The target is a response regulator from Xanthocytophaga.

Target sequence: MISIPTQQILLIEDNADYRWELACCLETSLSNCQIVTLSENEQALAWLSYAPIQPDLILWSVDMMLRDNFQQIVAIRNNSVCKYVPIVGLADYCNEEWILRCYRMGVKAYVVKPHSKGECLALERIIESFQPITTRPTYV

Starting minibinder sequence: MPKPETAEEVKELFKQTAKEAHRAGAPSEEMYEEFLRRVGDPDTEEAIKAYKQVYGMYLRFFKDN

Predicted starting complex, target first:
Amino acid sequence: MISIPTQQILLIEDNADYRWELACCLETSLSNCQIVTLSENEQALAWLSYAPIQPDLILWSVDMMLRDNFQQIVAIRNNSVCKYVPIVGLADYCNEEWILRCYRMGVKAYVVKPHSKGECLALERIIESFQPITTRPTYV
Amino acid sequence: MPKPETAEEVKELFKQTAKEAHRAGAPSEEMYEEFLRRVGDPDTEEAIKAYKQVYGMYLRFFKDN
Repeated sequence: MISIPTQQILLIEDNADYRWELACCLETSLSNCQIVTLSENEQALAWLSYAPIQPDLILWSVDMMLRDNFQQIVAIRNNSVCKYVPIVGLADYCNEEWILRCYRMGVKAYVVKPHSKGECLALERIIESFQPITTRPTYV
Repeated sequence: MPKPETAEEVKELFKQTAKEAHRAGAPSEEMYEEFLRRVGDPDTEEAIKAYKQVYGMYLRFFKDN
């Protein structure tokens, strides 16, 4: 029997309605994923430090990252357990300065927050590029 | 089936219905019709509010254009 590991995604978004709507859309359309949500930047390092399994990807609201001047990203990158977890920024709009700052801080992609099925599909393709390493056991 | 009374019950019902429909390959309109059948006629303020939020989300993220 062959199984695919569940993709673990951490979503950091302080708008409660949008946080739930996005998580619902992603959990429905992405097979075999789990989405954990956080509502505050300050929760991120603690959650990552004590998580039994590290997430494969962090989706992080860019306005929240800007609010603390990327302090939580710096803290994550200095932590030996979680420093390599990829981060995708979700922004309300494109801003050249904010895009450059995100990339300089090691954010892997800057994506406009989806508000439609088509936009959500685009985000899903990006998420799929961060699929976990297959740990499928080989049986005789 | 008992009517959902809280926002969380309405939202979980929609999420479960949507997951089942996705696995079955059902069109999004059939999924939403099944959700309507399951949710019934919500009669608490929390459930009605969540029902309206779910409808808006369905239109934005699920309904085929």

All structures and binding changes described here come from a computational model that judges predicted interfaces, and none is measured.

## Candidate 1: position 15

Arginine in place of Lys15, in the binder's first helix, is predicted to be deleterious. The lysine lies against target Cys24 and forms a salt bridge with target Glu27. Arginine keeps the bridge but gives up the cysteine contact, a loss that may outweigh new hydrogen bonds from binder His22 to the target backbone. The starting sequence remains the working design.

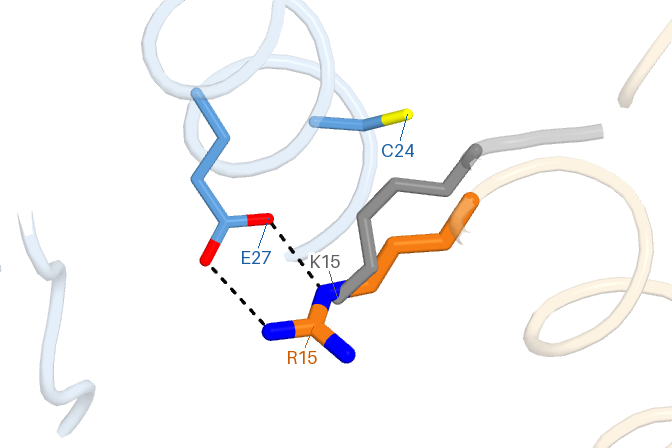
Arginine in place of Lys15 near Cys24 and Glu27, with the old side chain gray, the new one orange and the target's residues blue. Throughout, dashed lines are the polar contacts of just the one model drawn; some don't hold up in repeat predictions, and the text doesn't count them.

## Candidate 2: positions 7, 22, 53 and 58

The binder receives lysine in place of Ala7, methionine in place of His22, leucine in place of Gln53 and phenylalanine in place of Tyr58. Computed binding goes down. Positions 7 and 58 make no lasting target contact, and methionine meets target Thr28 and Ser29 much as histidine does. In the third helix, Leu53 still touches target Asp17 but cannot supply glutamine's hydrogen bond to Glu21. That is a plausible cost, though no edit is tested separately. All four are dropped.

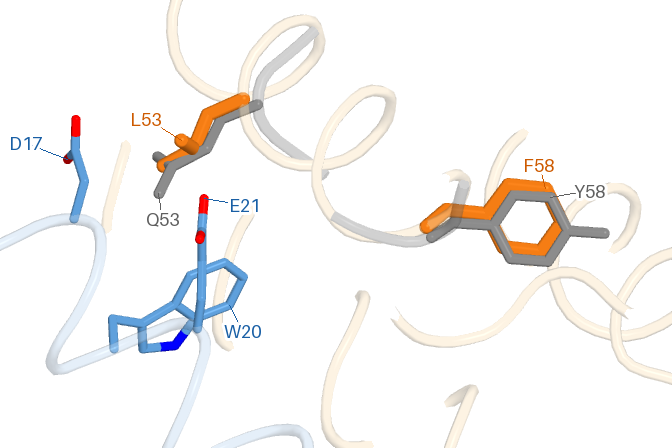
Leucine in place of Gln53 and phenylalanine in place of Tyr58, with target Asp17, Trp20 and Glu21.

## Candidate 3: position 62

Leucine in place of binder Phe62 is predicted to destabilize the complex severely. The phenylalanine, at the end of the third helix, rests against target Thr28; with leucine, the model cannot place the binder reliably. Since both residues are hydrophobic, the ring's size or flat shape probably matters. Phe62 stays.

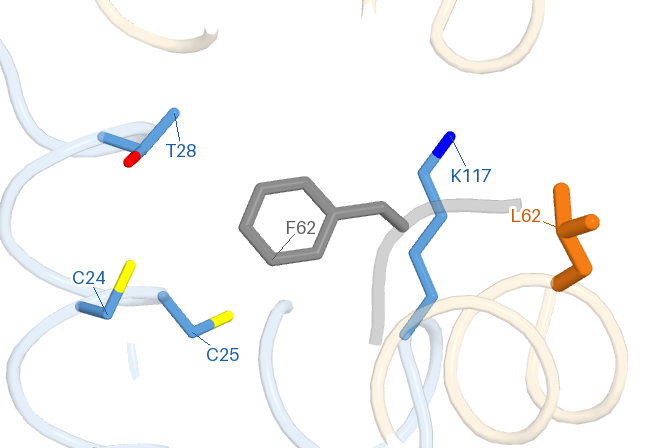
Leucine in place of Phe62, overlaid on the earlier pose near target Cys24, Cys25, Thr28 and Lys117.

## Candidate 4: positions 15, 22 and 53

With arginine in place of Lys15, lysine in place of His22 and tyrosine in place of Gln53, the binder comes out ahead in the prediction. Tyr53 preserves the hydrogen bond to target Glu21 while spreading its ring across Asp17, Trp20 and Glu21. Lys22 donates hydrogen bonds to the target backbone at Thr28 and Leu30, where a helix gives way to a loop. Arg15 now keeps both Cys24 and Glu27 and reaches the backbone of target Ile35.

Nearby, binder Lys11 gains a salt bridge to Asp17 and a backbone hydrogen bond with Trp20, which binder Phe14 also meets. Because arginine alone is unfavorable, the gain likely comes from the other edits or from the combination. This becomes the working design.

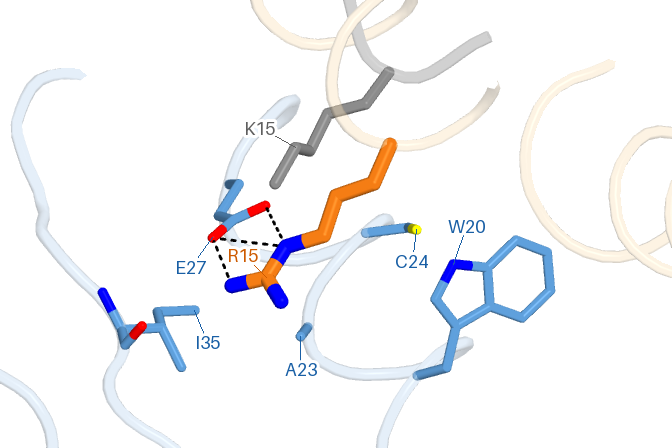
Arginine in place of Lys15, with target Trp20, Cys24, Glu27 and Ile35.

## Candidate 5: positions 53, 57 and 62

The binder's third helix takes phenylalanine in place of Tyr53, leucine in place of Met57 and isoleucine in place of Phe62. Computed binding goes down sharply. Without a hydroxyl, Phe53 loses the hydrogen bond to target Glu21. Leu57 maintains methionine's contacts and adds target Cys24, but Ile62 leaves Cys24 and only grazes Thr28. The recent gains at binder Lys11 and Phe14 also vanish. The result fits a need for the ring at 62, although the missing hydroxyl may contribute. The edits are discarded.

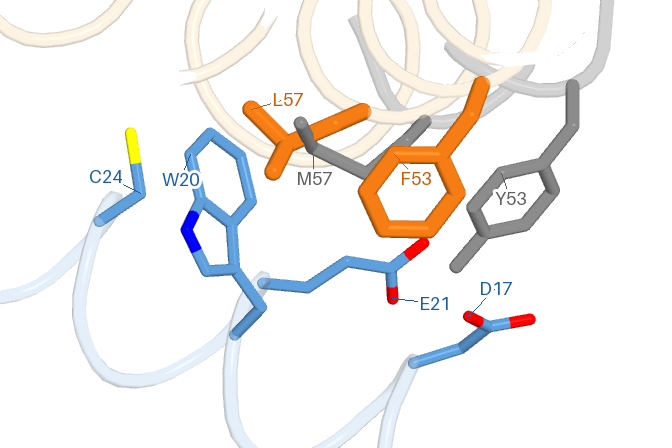
Phenylalanine in place of Tyr53 and leucine in place of Met57, with target Asp17, Trp20, Glu21 and Cys24.

## Candidate 6: positions 11, 12, 15 and 18

This candidate has methionine in place of Lys11, aspartate in place of Glu12, lysine in place of Arg15 and lysine in place of Ala18. It is predicted to bind far worse, and no dependable binding arrangement emerges. Methionine cannot reproduce the salt bridge from binder Lys11 to target Asp17, and a long lysine at 18 may crowd target Thr28, which alanine just brushes. Either could matter, but the four edits cannot be disentangled and none is kept.

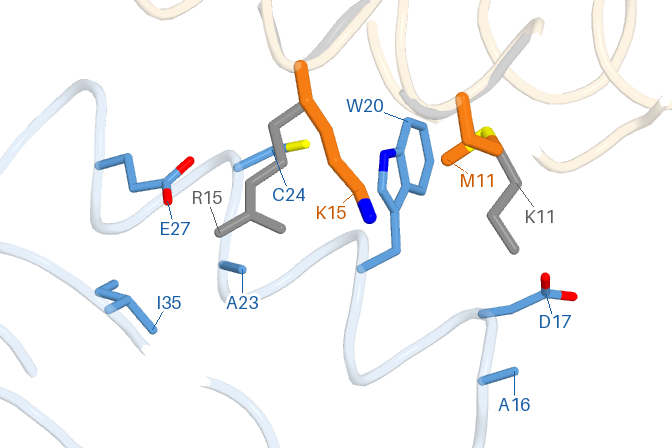
Lysine in place of Arg15 and methionine in place of Lys11, overlaid on the earlier pose near target Asp17, Trp20, Cys24 and Glu27.

## Candidate 7: positions 15, 53 and 57

Lysine in place of Arg15, glutamine in place of Tyr53 and alanine in place of Met57 are together predicted to be neutral. Binder Lys15 holds target Cys24 and Glu27 but misses Ile35. Gln53 trades the ring's broad contact for a hydrogen bond to target Asp17, and even the small Ala57 touches target Trp20 and Glu21. Binder Lys11 and Lys22 lose some polar contacts, so the contacts do not readily explain the tie. The working design is unchanged. Notably, Lys22 is the only edit from candidate 4 that this variant retains.

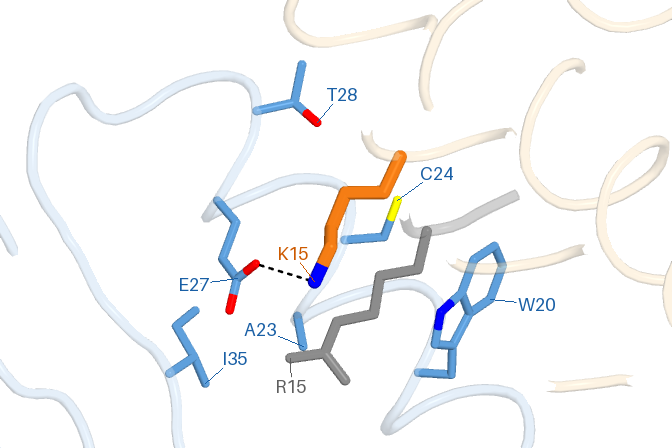
Lysine in place of Arg15, with target Trp20, Cys24, Glu27 and Ile35.

## Candidate 8: position 22

Methionine in place of binder Lys22 comes out behind in the prediction. It still leans on target Thr28, but the hydrogen bonds to the backbone of Thr28 and Leu30 disappear. Carbonyl oxygens at the end of a helix often lack partners, and lysine's ammonium group suits them. This single edit suggests that the charged tip contributes something a similarly long nonpolar chain cannot. Lys22 is retained.

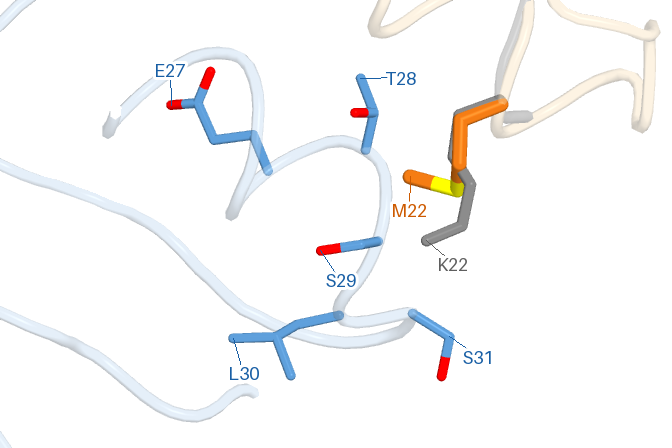
Methionine in place of Lys22, with target Thr28, Ser29 and Leu30.

## Candidate 9: position 7

On its own, lysine in place of Ala7 is predicted to stabilize the complex. The alanine, early in the binder's first helix, has no persistent target contact, whereas lysine is long enough to form a salt bridge with target Asp17. The same edit makes no such contact in candidate 2, so its value appears to depend on the surrounding design. Lys7 joins the working design.

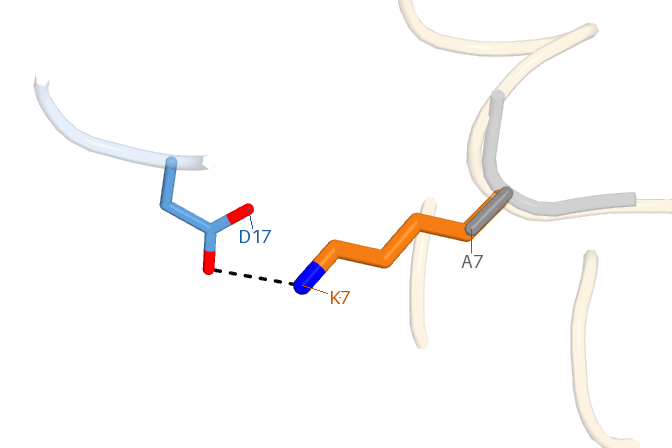
Lysine in place of Ala7, with target Asp17.

## Candidate 10: positions 15, 60 and 61

Lysine in place of Arg15, aspartate in place of Arg60 and tyrosine in place of Phe61 are predicted to be strongly deleterious as a set. The binder's position becomes uncertain. In the working design, Arg60 forms a salt bridge with target Glu21, which aspartate would tend to repel. Phe61 nestles among target Glu21, Cys25, Pro114, His115, Ser116 and Cys120, where an added hydroxyl may not fit. These edits are likelier causes than Lys15, which candidate 7 tolerates. The set is rejected.

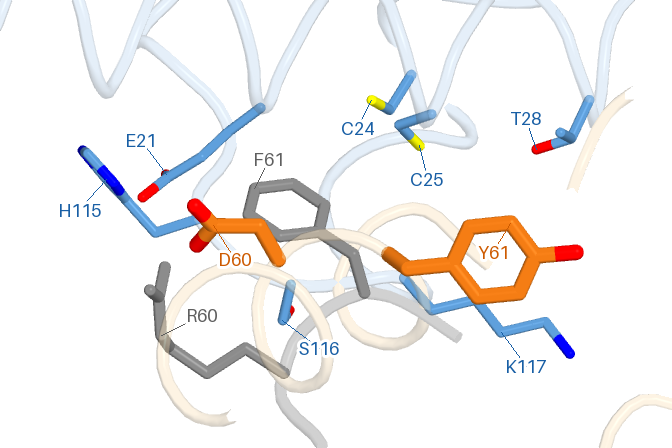
Tyrosine in place of Phe61 and aspartate in place of Arg60, overlaid on the earlier pose near target Glu21, Cys25, His115 and Lys117.

## Candidate 11: positions 14, 60 and 64

With histidine in place of Phe14, glutamine in place of Arg60 and glutamate in place of Asp64, the binder falls far behind in the prediction. No convincing complex results. Histidine offers a more polar ring to target Trp20 and Cys24, and glutamine lacks the charge to pair with Glu21. Glutamate, in the binder's closing loop, keeps the charge that attracts target Lys117 but alters its reach. Any of these could be responsible, and all are set aside.

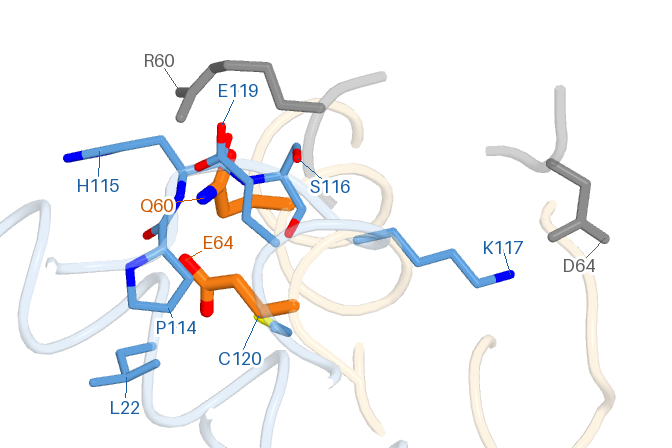
Glutamine in place of Arg60 and glutamate in place of Asp64, overlaid on the earlier pose near target His115, Ser116 and Lys117.

## Candidate 12: position 29

Threonine in place of binder Glu29 leaves computed binding essentially level. Neither side chain engages the target from this site in the second helix, which is consistent with the lack of effect. The working design keeps its glutamate.

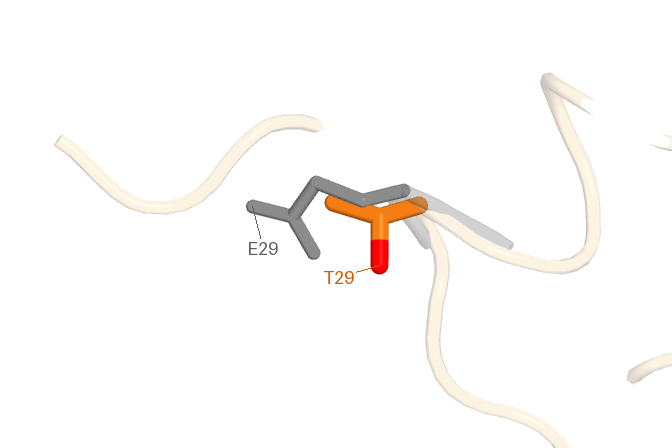
Threonine in place of Glu29, with no target residue close enough to be drawn.

## Candidate 13: positions 19, 22 and 63

Three binder lysines are replaced: serine in place of Lys19, serine in place of Lys22 and asparagine in place of Lys63. The predicted effect is heavily deleterious. Ser19 no longer reaches target Glu27, Ser22 touches Thr28 but loses the hydrogen bond to the Leu30 backbone, and Asn63 gives up a faint contact with target Lys117. The binder also shifts on the target. Shorter, uncharged side chains seem unable to span these gaps, in line with the earlier evidence for Lys22. The lysines remain.

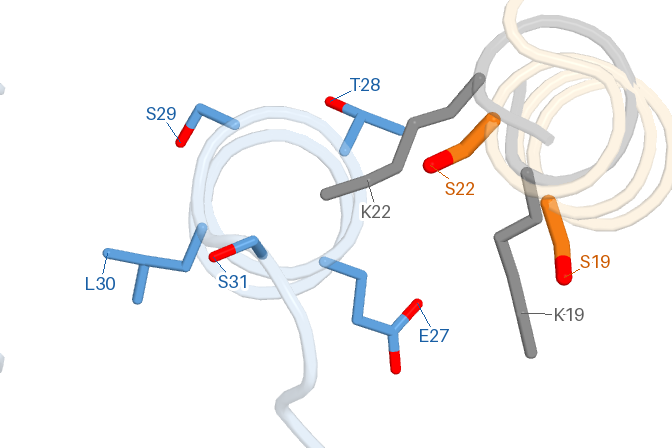
Serine in place of Lys22 and of Lys19, with target Glu27, Thr28 and Leu30.

## Candidate 14: positions 57, 61 and 62

Arginine in place of Met57, methionine in place of Phe61 and histidine in place of Phe62 send computed binding steeply down. The model settles on no trustworthy pose. The original binder residues form a hydrophobic surface running from target Trp20 past Cys24 and Cys25 to Thr28. Adding a charge, removing one ring and making the other polar probably disrupts that surface, though the share of each edit is unknown. None is adopted.

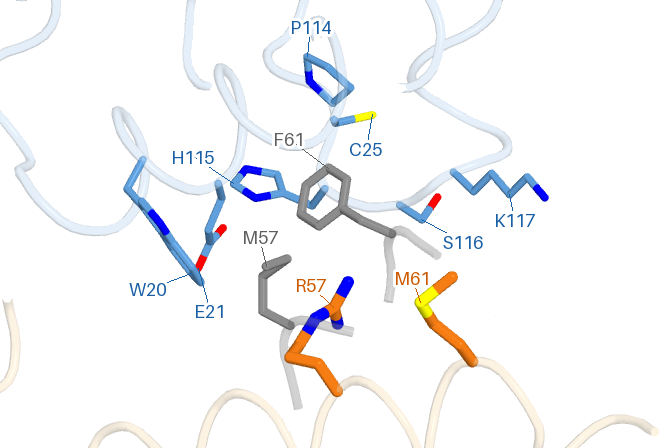
Methionine in place of Phe61 and arginine in place of Met57, overlaid on the earlier pose near target Trp20, Glu21, Cys25 and His115.

## Candidate 15: positions 12, 47, 59 and 65

Here the binder has alanine in place of Glu12, leucine in place of Ala47, lysine in place of Leu59 and aspartate in place of Asn65. The combination is predicted to be beneficial. Position 12 only skims target Trp20, before and after, and the others have no stable target contact. Elsewhere, binder Arg15 settles against Trp20 and recovers a hydrogen bond to the Ile35 backbone, while binder Glu8 comes close to the like-charged target Asp17. The edited residues' contacts do not explain the gain, which may be indirect. All four edits enter the working design.

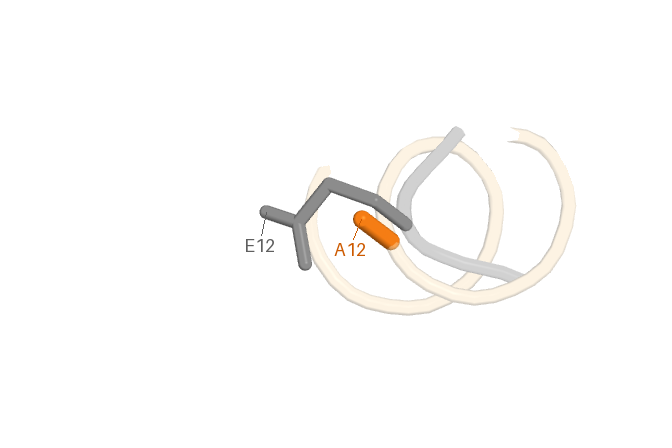
Alanine in place of Glu12, with no target residue near enough to appear.

## Candidate 16: positions 22, 61 and 64

A binder with arginine in place of Lys22, leucine in place of Phe61 and serine in place of Asp64 is predicted to bind worse. Arg22 keeps the hydrogen bond to target Leu30 and touches Ser31, but loses the bond to Thr28. The smaller Leu61 no longer reaches target Cys25, Pro114 or Cys120, and Ser64 cannot form the salt bridge to target Lys117. A new hydrogen bond from binder Tyr53 to the Asp17 backbone apparently fails to offset these losses. The working design stands.

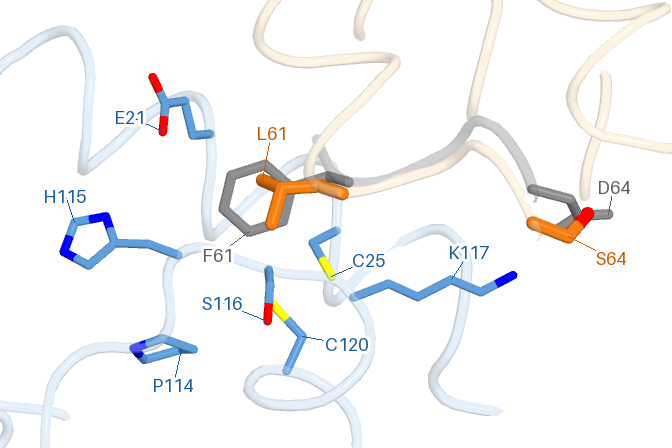
Leucine in place of Phe61 and serine in place of Asp64, with target Cys25, Pro114, Lys117 and Cys120.

## Candidate 17: position 53

Glutamate in place of binder Tyr53 is predicted to destabilize the complex greatly. The ring's contacts with target Asp17, Trp20 and Glu21 are lost, along with its hydrogen bond, and a negative charge now sits beside Asp17. Since the similarly sized but uncharged glutamine is tolerated in candidate 7, repulsion is a likelier explanation than loss of the ring alone. Tyr53 stays.

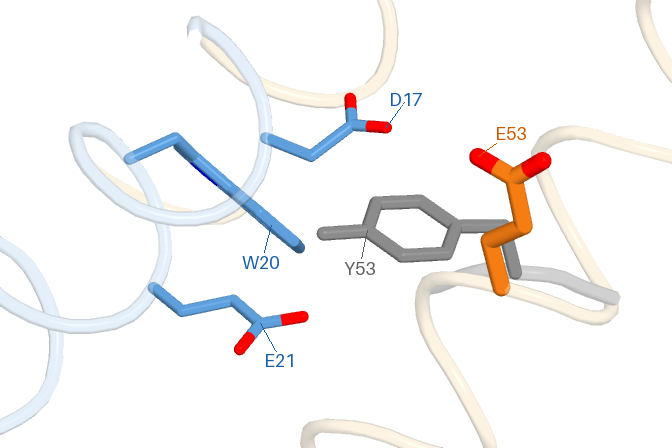
Glutamate in place of Tyr53, with target Asp17, Trp20 and Glu21.

## Candidate 18: position 18

Serine in place of binder Ala18 is predicted to be neutral. Both small side chains make only glancing contact with target Thr28. Binder Phe62 picks up target Cys25 while Met57 lets go of Cys24, with no evident net effect. Alanine remains in the working design.

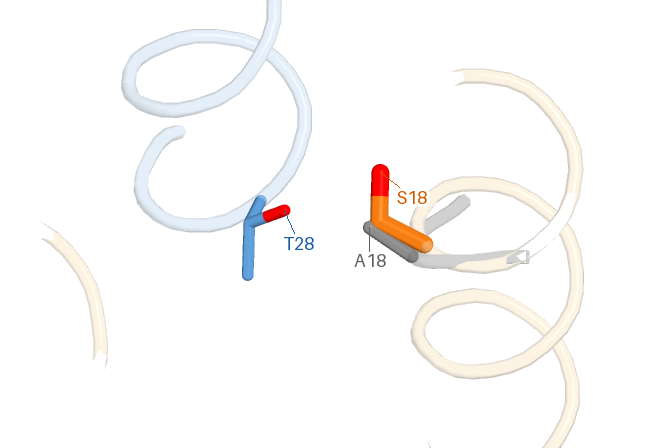
Serine in place of Ala18, with target Thr28.

## Candidate 19: positions 11, 19, 22 and 57

The edits are leucine in place of Lys11, tyrosine in place of Lys19, tyrosine in place of Lys22 and lysine in place of Met57. Computed binding drops markedly, and the binder has no well-defined placement. The edits remove the charge that pairs with target Asp17, put bulky rings where flexible lysines meet target Glu27 and Thr28, and introduce a charge beside target Trp20 and Cys24. Each is a plausible liability, and the candidate is not kept.

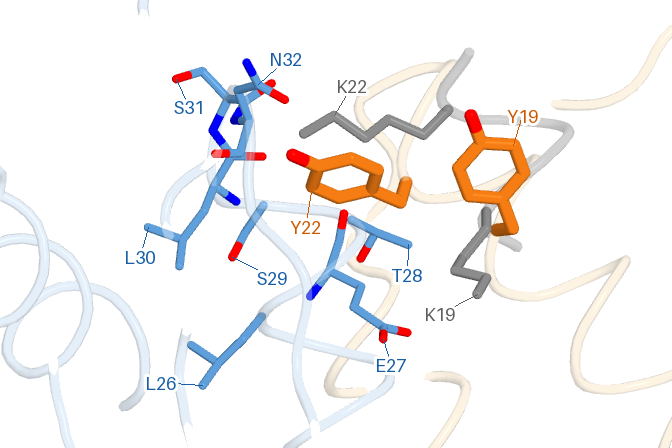
Tyrosine in place of Lys22 and of Lys19, overlaid on the earlier pose near target Glu27, Thr28 and Leu30.

## The final design

Candidate 15 is the best design overall. It combines the edits of candidates 4, 9 and 15 and is predicted to bind far better than the starting sequence, with a confidently modelled interface.

Final sequence: MPKPETKEEVKALFRQTAKEAKRAGAPSEEMYEEFLRRVGDPDTEELIKAYKYVYGMYKRFFKDD

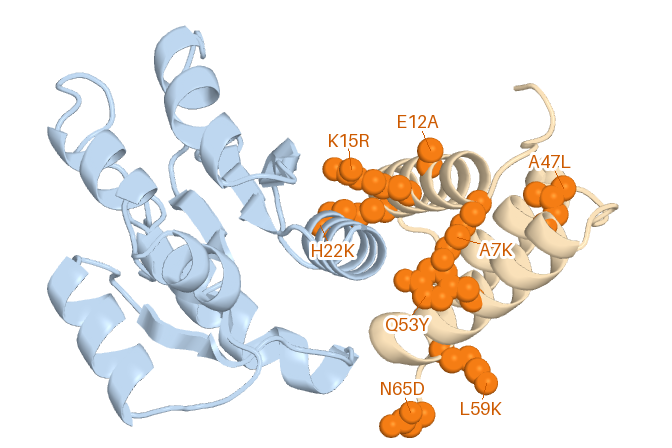
The whole final complex, with the target pale blue, the binder pale orange and side chains that differ from the start as orange spheres.

## What the predictions favor

The predictions favor a binder whose first and third helices cover the target helix from Asp17 to Thr28, with a hydrophobic center and polar partners around it. Binder Phe14, Val54 and Met57 cover target Trp20, Phe61 fits between Cys25 and the segment from Pro114 to Cys120, and Phe62 meets Cys24 and Thr28. The case for phenylalanine is clearest at 62, where even leucine is strongly disfavored. At 61, every replacement fares worse, though always alongside other edits. Position 57 accepts alanine in one combination, and small residues suit 18.

Around this center, the model favors lysines at binder positions 7 and 11 for target Asp17, arginine at 60 for Glu21, arginine or lysine at 15 for Glu27, and aspartate at 64 for Lys117. Lysine at 22 suits the target backbone at Thr28 and Leu30, and position 53 does well with an uncharged hydrogen-bond donor such as tyrosine or glutamine. Of these preferences, single edits directly support Lys7, Lys22 and the avoidance of glutamate at 53; the others rest on contacts and grouped edits.

The predictions argue against a negative charge at binder position 53 or a nonpolar tip at 22, and less directly against removing the charges at 11 and 60 or putting charged residues at 57.